# Nanobody design against a Francisellaceae DUF4280 protein

The target was a DUF4280 domain-containing protein from Francisellaceae.

Target sequence: MSNFVVNNALLKCSFGTTPTPLTILPKGSLVKGQSQLAATINDHIPMVNIKPFGMCNSPSNPAGMGKPIVPTPCPCVPIIPSPWTPPATKTKVNGQPALLKNAICMCVWGGQISINTPGQMIITAK

Starting nanobody, numbered sequentially along the chain: QVQLVESGGGLVQAGGSLRLSCGASGTTERIQAMGWYRQASGKQRELVASIYEVDGTIYADSVKGRFTISRDNAKNTVYLQMNSLKPEDTAVYYCKAIEIRGGKLSFYWGQGTQVTVSS

The two are predicted to dock like this:
């Protein structure tokens, strides 16, 4: 059981300097938790669902490539090719597995993106 | 494979404008983002601007409000409109494309185009 994730959940990246809110766009039937649109594991599209985490401290980000000692932060350029994992096993939103608080996704620059607050604290799912 | 060709660089007076173009050719349907980087003499290459397939944009703080990145989807061409140019903008400007194919990440770079801003 983990918390159901909704619009305006607060995300963090392991290399990001600033947390950023998750943005869920209306699709099909409007499925909500606590008056906010419900998220799915497919809500990982850069600049749509997941916006920059401020600056990025990743040594792999080309904008921050320099000497290995102390990287100067560079603008976050999120590239997130795969959905959130693990999916909910029993709960779907518009035919897609629901996003739960325990899920992560990965930025190609090595950042692990996790859910700091799920946007609601009452509804749990599996 | 993706090939990138830049054009539009040159010499311009401070306060002037230039428009850079980057045409992408080859197998372009898996390009996730394109952008511009610049390298001034004696400095490291730095991000100037990026634009995503979904038209989201990212700018370096040093160029916000002066530079605009845009894309022509029909031509697979990305533009950088550079206004209010300063001598500090003098650099070689490189186009970059980021491709994701089957989960594999690839980067493509253009040959670079010189921008020189005279005082």
């Amino acid at each position: 059981m983990s918390n159901f994730v909704v619009n305006n959940a607060l995300l963090k990246c392991s290399f990001g300097t600033t947390p950023t809110p998750l943005t869920i766009l209306p699709k099909g039937s409007l499925v909500k938790g606590q008056s906010q649109l419900a998220a799915t594991i497919n809500d990982h599209i850069p600049m749509v669902n997941i916006k920059p985490f401020g600056m990025c401290n990743s040594p792999s980000n080309p904008a921050g490539m320099g000497k290995p000692i102390v990287p100067t932060p560079c603008p976050c350029v999120p590239i997130i090719p795969s959905p959130w994992t693990p999916p909910a096993t029993k709960t779907k939103v518009n035919g897609q597995p629901a996003l739960l608080k325990n899920a992560i996704c990965m930025c190609v620059w090595g950042g692990q993106i996790s859910i700091n607050t799920p946007g609601q604290m009452i509804i749990t799912a599996k | 494979q993706v090939q990138l060709v830049e054009s539009g660089g040159g010499l311009v007076q401070a306060g002037g404008s230039l428009r850079l173009s980057c045409g992408a050719s080859g197998t372009t349907e898996r390009i996730q983002a394109m952008g511009w980087y610049r390298q001034a003499s004696g400095k490291q290459r730095e991000l100037v601007a990026s634009i995503y397939e979904v038209d989201g944009t990212i700018y370096a703080d040093s160029v916000k409000g002066r530079f605009t990145i845009s894309r022509d989807n029909a031509k697979n061409t990305v533009y950088l409109q550079m206004n209010s140019l300063k001598p500090e903008d003098t650099a070689v400007y490189y186009c970059k494309a980021i491709e994701i194919r089957g989960g594999k990440l690839s980067f493509y770079w253009g040959q670079g185009t010189q921008v020189t801003v005279s005082s």

Every structure and every effect on binding described here was computed rather than measured.

## CDR2 and the side of CDR3

Step 1 combined Y52P and G56A in CDR2 with L105I and F107W in CDR3, and predicted binding was weaker. The variant could not be placed reliably on the target. In the parent, the nanobody's Y52 lay against target P46, M47, P78 and I79 and made a hydrogen bond to the P78 backbone. G56 grazed target M47, while L105 and F107 rested on target V108 and W109, respectively. Proline has neither tyrosine's reach nor its hydroxyl, so Y52P was a reasonable suspect, though the four mutations could not be separated. The starting design remained the parent.

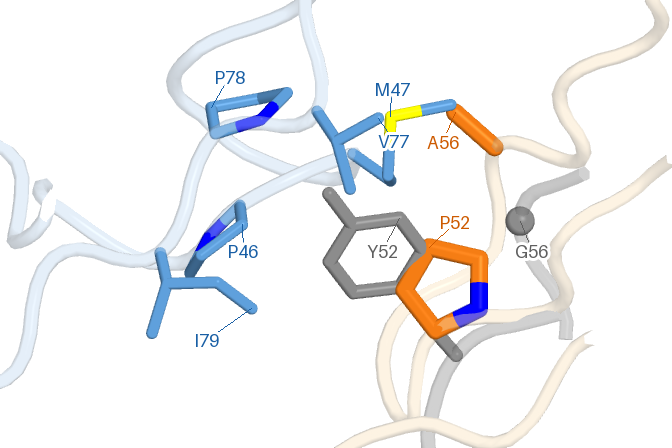
Y52P and G56A, laid onto the earlier design's pose near target P46, M47, V77, P78 and I79, with old side chains in gray, new ones in orange and target residues in blue. The close-ups each come from a single predicted structure, whose polar contacts are dashed; a bond that most other predictions lack is treated as absent in the text.

Step 2, F107V alone, was favored by the calculation. The phenylalanine had leaned on target W109, whereas the valine made no lasting contact with the target. Losing a contact does not explain a gain, although the smaller side chain may have let the rest of CDR3 settle more comfortably. V107 was carried forward.

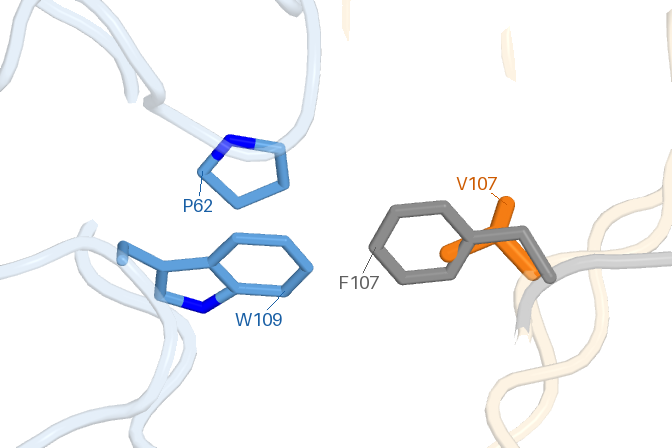
F107V, shown with target P62 and W109.

In step 3, S50Y and G103Q together brought a large predicted loss. The parent's S50, in CDR2, only brushed target V77, and G103, in CDR3, had no regular partner. Both mutations added bulk, but the modelled complex was too uncertain to show what either side chain did. The pair was dropped.

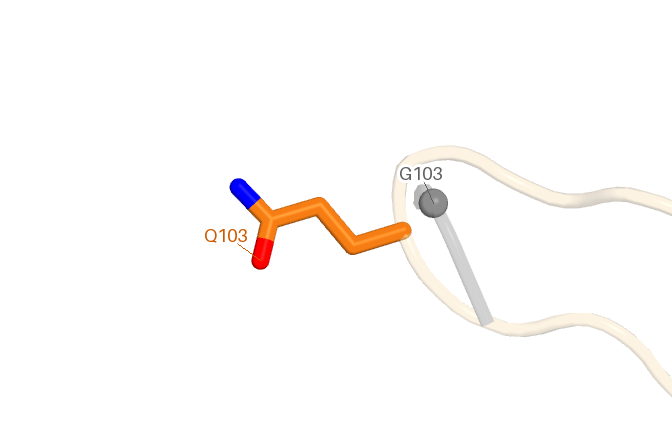
G103Q, laid onto the earlier design's pose, with no target residue close enough to be drawn.

Step 4 made the conservative CDR2 mutation I58V, which was predicted to diminish binding sharply. The nanobody's I58 had nestled against target M47, P52 and V77, a thoroughly nonpolar patch, and with valine there was no longer a dependable binding mode. Valine keeps the branching and hydrophobicity of isoleucine and is just one carbon smaller, which suggested that this patch needed to be filled quite exactly. The parent kept I58.

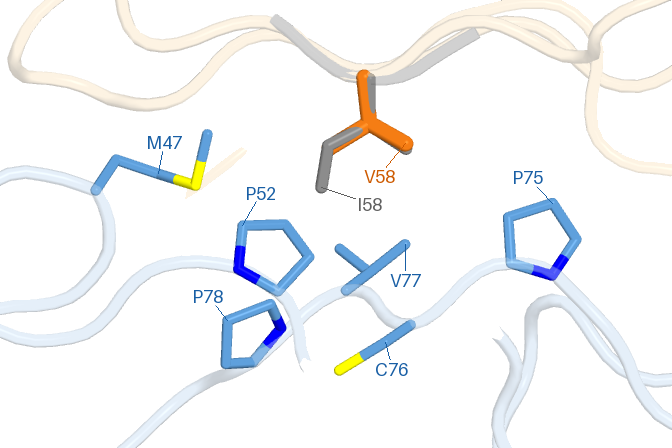
I58V, shown with target M47, P52, V77 and neighboring residues.

## The CDR3 tip and the patch around target V77

Step 5 paired G103Q with L105P, and predicted binding was stronger. Where glycine had offered nothing, Q103 reached target P81 and S82 and formed a hydrogen bond with S82. The nanobody's L105 had touched both target V108 and W109, and the proline kept only V108. Elsewhere, nanobody Q32 came to rest on target P46, and I100 on target P81.

Glutamine suits a surface that mixes proline and serine, since its methylenes can lie along a ring while its polar groups find a partner. Replacing a glycine and adding a proline may also have stiffened the loop. Neither mutation could claim the gain alone, and both passed into the new parent.

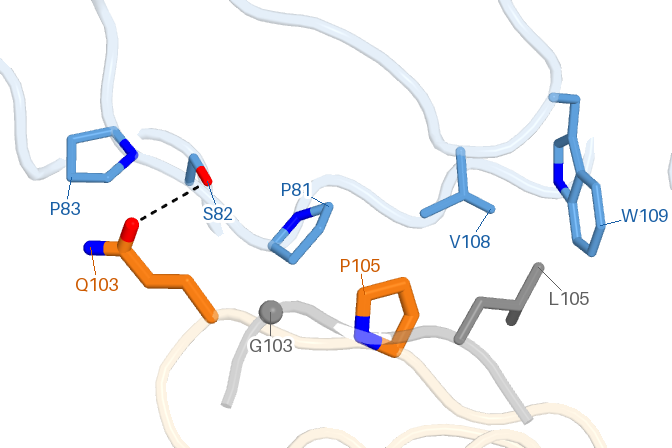
L105P and G103Q, shown with target P81, S82, P83, V108 and W109.

Step 6 introduced S50L, I58F, K96M and I98F, a set computed to be highly unfavorable. No trustworthy complex emerged. In the parent, S50 and I58 faced the patch around target V77, K96 donated a hydrogen bond to the backbone of target P62, and I98 sat against target I79 and W109. Methionine could not supply the lysine's hydrogen bond, and the two phenylalanines put flat rings where branched chains had fitted. The cause could not be singled out, but extra hydrophobic bulk was evidently not enough on this nonpolar surface. The parent stood.

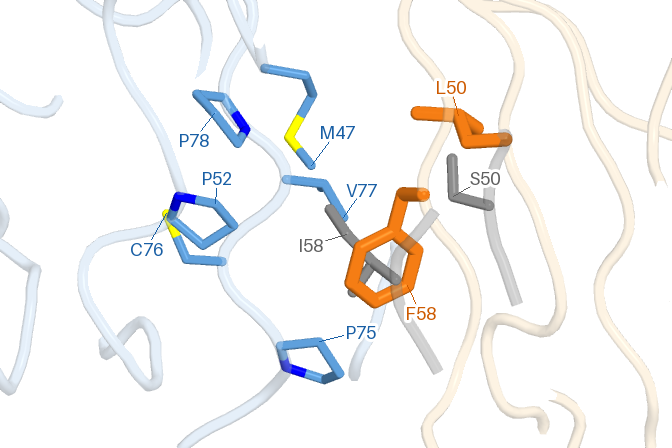
I58F and S50L, shown with target M47, P52, V77 and neighboring residues.

With I58N in step 7, predicted binding was much weaker, and the model again failed to settle on a pose. Asparagine is not far from isoleucine in size, but the side chains of target M47, P52 and V77 offer its amide no good hydrogen-bonding partner. Together with the valine result, this implied that the position needed both nonpolar character and the shape of isoleucine. The mutation was discarded.

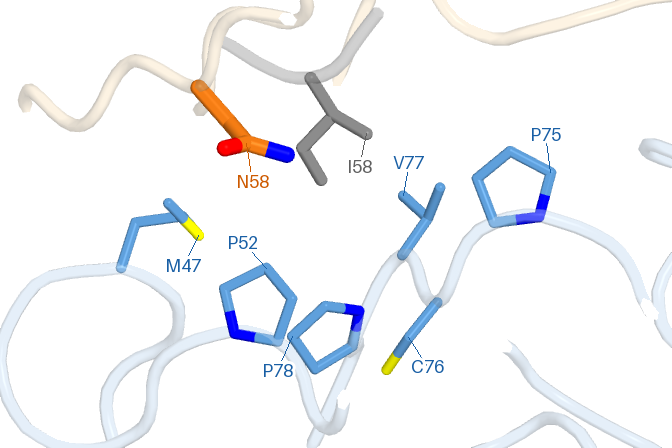
I58N, shown with target M47, P52, V77 and neighboring residues.

Step 8, R30S with S50Y, was strongly disfavored by the calculation. Position 30, in CDR1, stayed clear of the target as either arginine or serine. Y50 made firm contact with target V77, which the serine had only skimmed, and framework Q44 picked up target P71. However, nanobody Q32 lost target P46, framework Y37 lost target P62, and Q103 no longer lay against target S82.

Such scattered changes suggested that the whole nanobody had shifted, giving up more than it gained. Whether the tyrosine or the loss of the arginine was responsible remained open, and neither mutation was kept.

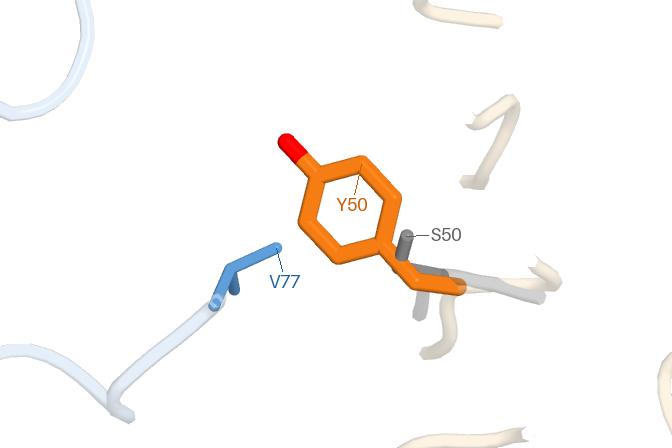
S50Y, shown with target V77.

Step 9 brought in Y52R and I98H, and the result was a large predicted loss. The parent's Y52 spread across target P46, M47, V77, P78 and I79 while hydrogen bonding to the P78 backbone, and I98 bridged target I79 and W109. The variant's position on the target was too doubtful for its contacts to be read. A charged arginine and a polar histidine were probably poor matches for these greasy surfaces, though their shares of the loss were unknown. The parent was unchanged.

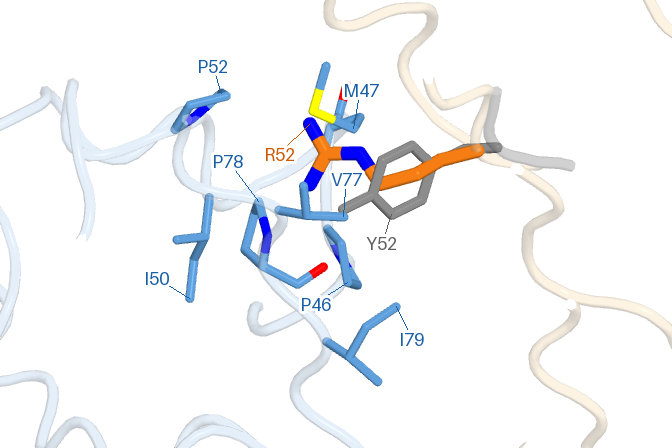
Y52R, laid onto the earlier design's pose near target P46, M47, V77, P78, I79 and neighboring residues.

## CDR1 and the CDR3 loop

Q32E, in step 10, left predicted binding essentially unchanged. The glutamine, in CDR1, had rested on target P46, and the glutamate made only glancing contact with P46 and I79. That a charge and a looser contact mattered so little suggested a peripheral position, probably with access to solvent. The parent retained Q32.

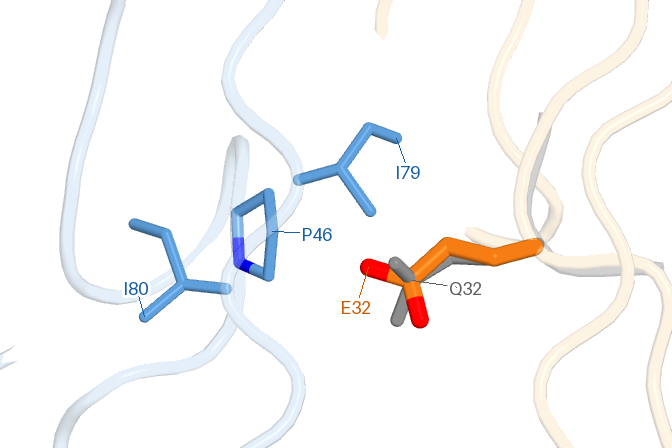
Q32E, shown with target P46, I79 and I80.

Step 11 combined I58D, I100V, G102S and Q103G and was predicted to diminish binding greatly. It yielded no credible pose. In the parent, I100 and Q103 both lay against target P81, G102 just reached it, and Q103 also contacted and hydrogen bonded to target S82. The mutations trimmed that part of CDR3 while presenting a carboxylate to the nonpolar patch of target M47, P52 and V77. Given the single mutations at position 58, I58D might have been sufficient, but the CDR3 changes could also have contributed. None was retained.

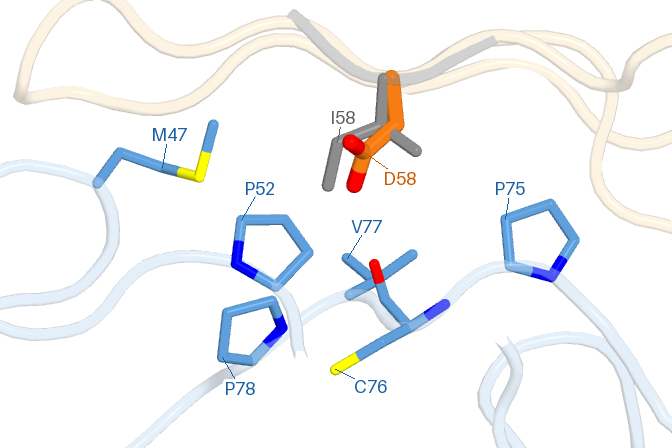
I58D, laid onto the earlier design's pose near target M47, P52, V77 and neighboring residues.

Step 12 tested P105A, which was computed to be favorable. The proline had sat against target V108, while the alanine only lightly touched target I79, P81 and V108. Nanobody V107 gained a contact with target W109, and I100 and Q103 slipped off target P81. This exchange did not clearly account for the gain. One reading was that a small residue, free of proline's ring constraint, let CDR3 lie more easily along the target. The A105 variant became the parent.

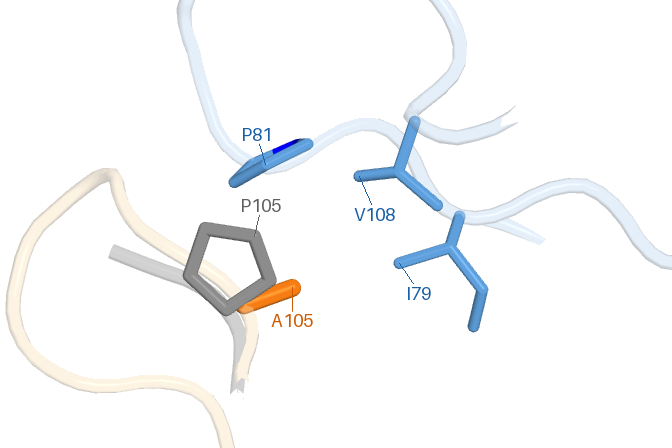
P105A, shown with target I79, P81 and V108.

## Around target P62, V108 and W109

In step 13, A33Y and K96R gave weaker predicted binding. The CDR1 alanine had been at the very edge of target I79, and Y33 pressed against both V77 and I79. R96 lay on target W109 instead of making the lysine's hydrogen bond to the target P62 backbone. Meanwhile, nanobody Y52 lost its contact with target V77. The new tyrosine may have competed with Y52 for that surface, or the arginine may have made a poor trade. Both mutations were set aside.

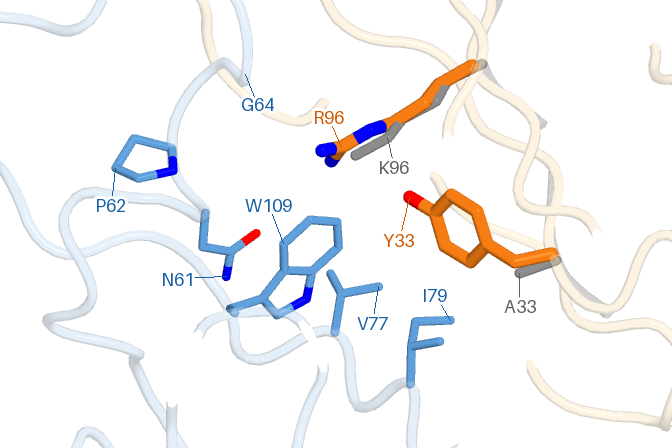
K96R and A33Y, shown with target P62, V77, I79, W109 and neighboring residues.

Step 14 combined S50Y, D55G and Y59W in CDR2 with V107H in CDR3, and the set was predicted to boost binding. Y50 turned the serine's faint contact with target V77 into a solid one. H107 touched both target V108 and W109, where the valine had reached only W109, as might be expected of a compact ring lying across the two. Position 55 remained away from the target, and W59, like the tyrosine before it, merely grazed target P75.

The nanobody's framework also engaged differently. Q44 met target G64, and R45 lay against target P62 and hydrogen bonded to its backbone. In exchange, nanobody K96 lost its hydrogen bond to that backbone, Y37 left target A63, and Y52 left target V77.

S50Y had been part of two large predicted losses, so its value probably depended on the surrounding residues. Likewise, since the K96 hydrogen bond and the Y52 contact with V77 were expendable here, their loss was unlikely to be the whole explanation for step 13. No single mutation could be credited, and all four were carried forward.

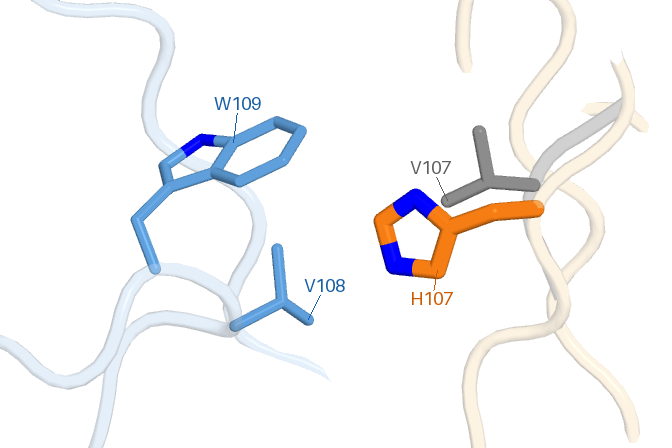
V107H, shown with target V108 and W109.

Step 15, A105I, was disfavored by the calculation. The isoleucine sat more firmly on target P81 and V108 than the alanine had, but nanobody Q103 lost its contacts with target S82 and P83, along with its backbone hydrogen bond to S82. The bulkier, branched side chain appeared to improve its own contacts at the cost of displacing the loop tip. The parent kept A105.

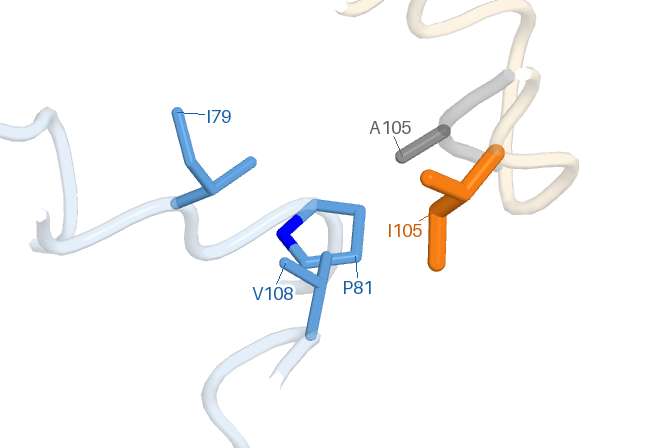
A105I, shown with target I79, P81 and V108.

## The whole interface

The best design came from step 14. It differed from the start by S50Y, D55G, Y59W, G103Q, L105A and F107H, its predicted binding was much stronger, and its interface was modelled with confidence.

Final nanobody: QVQLVESGGGLVQAGGSLRLSCGASGTTERIQAMGWYRQASGKQRELVAYIYEVGGTIWADSVKGRFTISRDNAKNTVYLQMNSLKPEDTAVYYCKAIEIRGQKASHYWGQGTQVTVSS

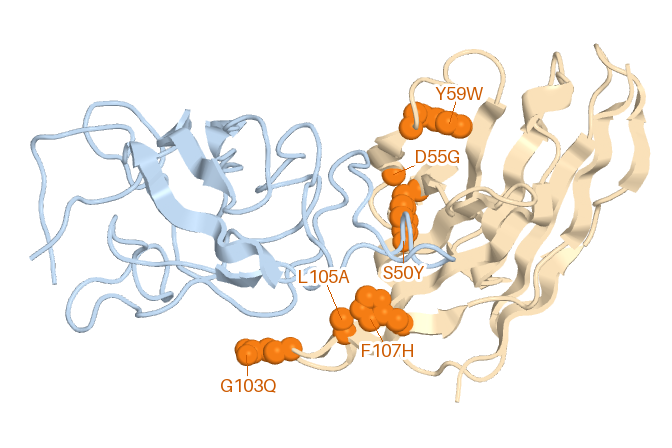
The final complex, with the target in pale blue, the nanobody in pale orange and the side chains that differ from the start as orange spheres.

## What the target wants from a binder

The target presented a largely nonpolar, proline-rich surface of loops, and the predictions favored a close fit to it over added bulk. The clearest requirement was isoleucine at nanobody position 58, against target M47, P52 and V77. Valine and asparagine each caused a large predicted loss alone, and phenylalanine and aspartate appeared only in strongly disfavored combinations. Beside it, Y52 supplied a broad ring over target P46, M47, P78 and I79 and a hydrogen bond to the P78 backbone. Both variants that replaced it were disfavored, although each carried other mutations. V54 covered target V48, and Y50 on target V77 was favored in only one combination.

In CDR3, the favored design kept branched, nonpolar I98 against target I79 and W109, and I100 against target P81. Q103 lay along target S82 and P83 and hydrogen bonded through its backbone. Position 105 did best when small, with alanine preferred to proline and isoleucine. At position 107, valine was preferred to phenylalanine, and histidine fitted against target V108 and W109 as part of a favorable set.

The framework completed the interface. Nanobody Y37, R45 and W109 gathered around target P62, and L47 covered target P75. Polar groups found their partners mostly in the target's backbone, R45 at P62 and G64, and Q44 at P68 and V70, with a further hydrogen bond from Q44 to target T72.

The predictions argued against shortening I58, against putting polar or charged groups in place of the central nonpolar contacts, and against enlarging a side chain when its new contacts cost those of its neighbors.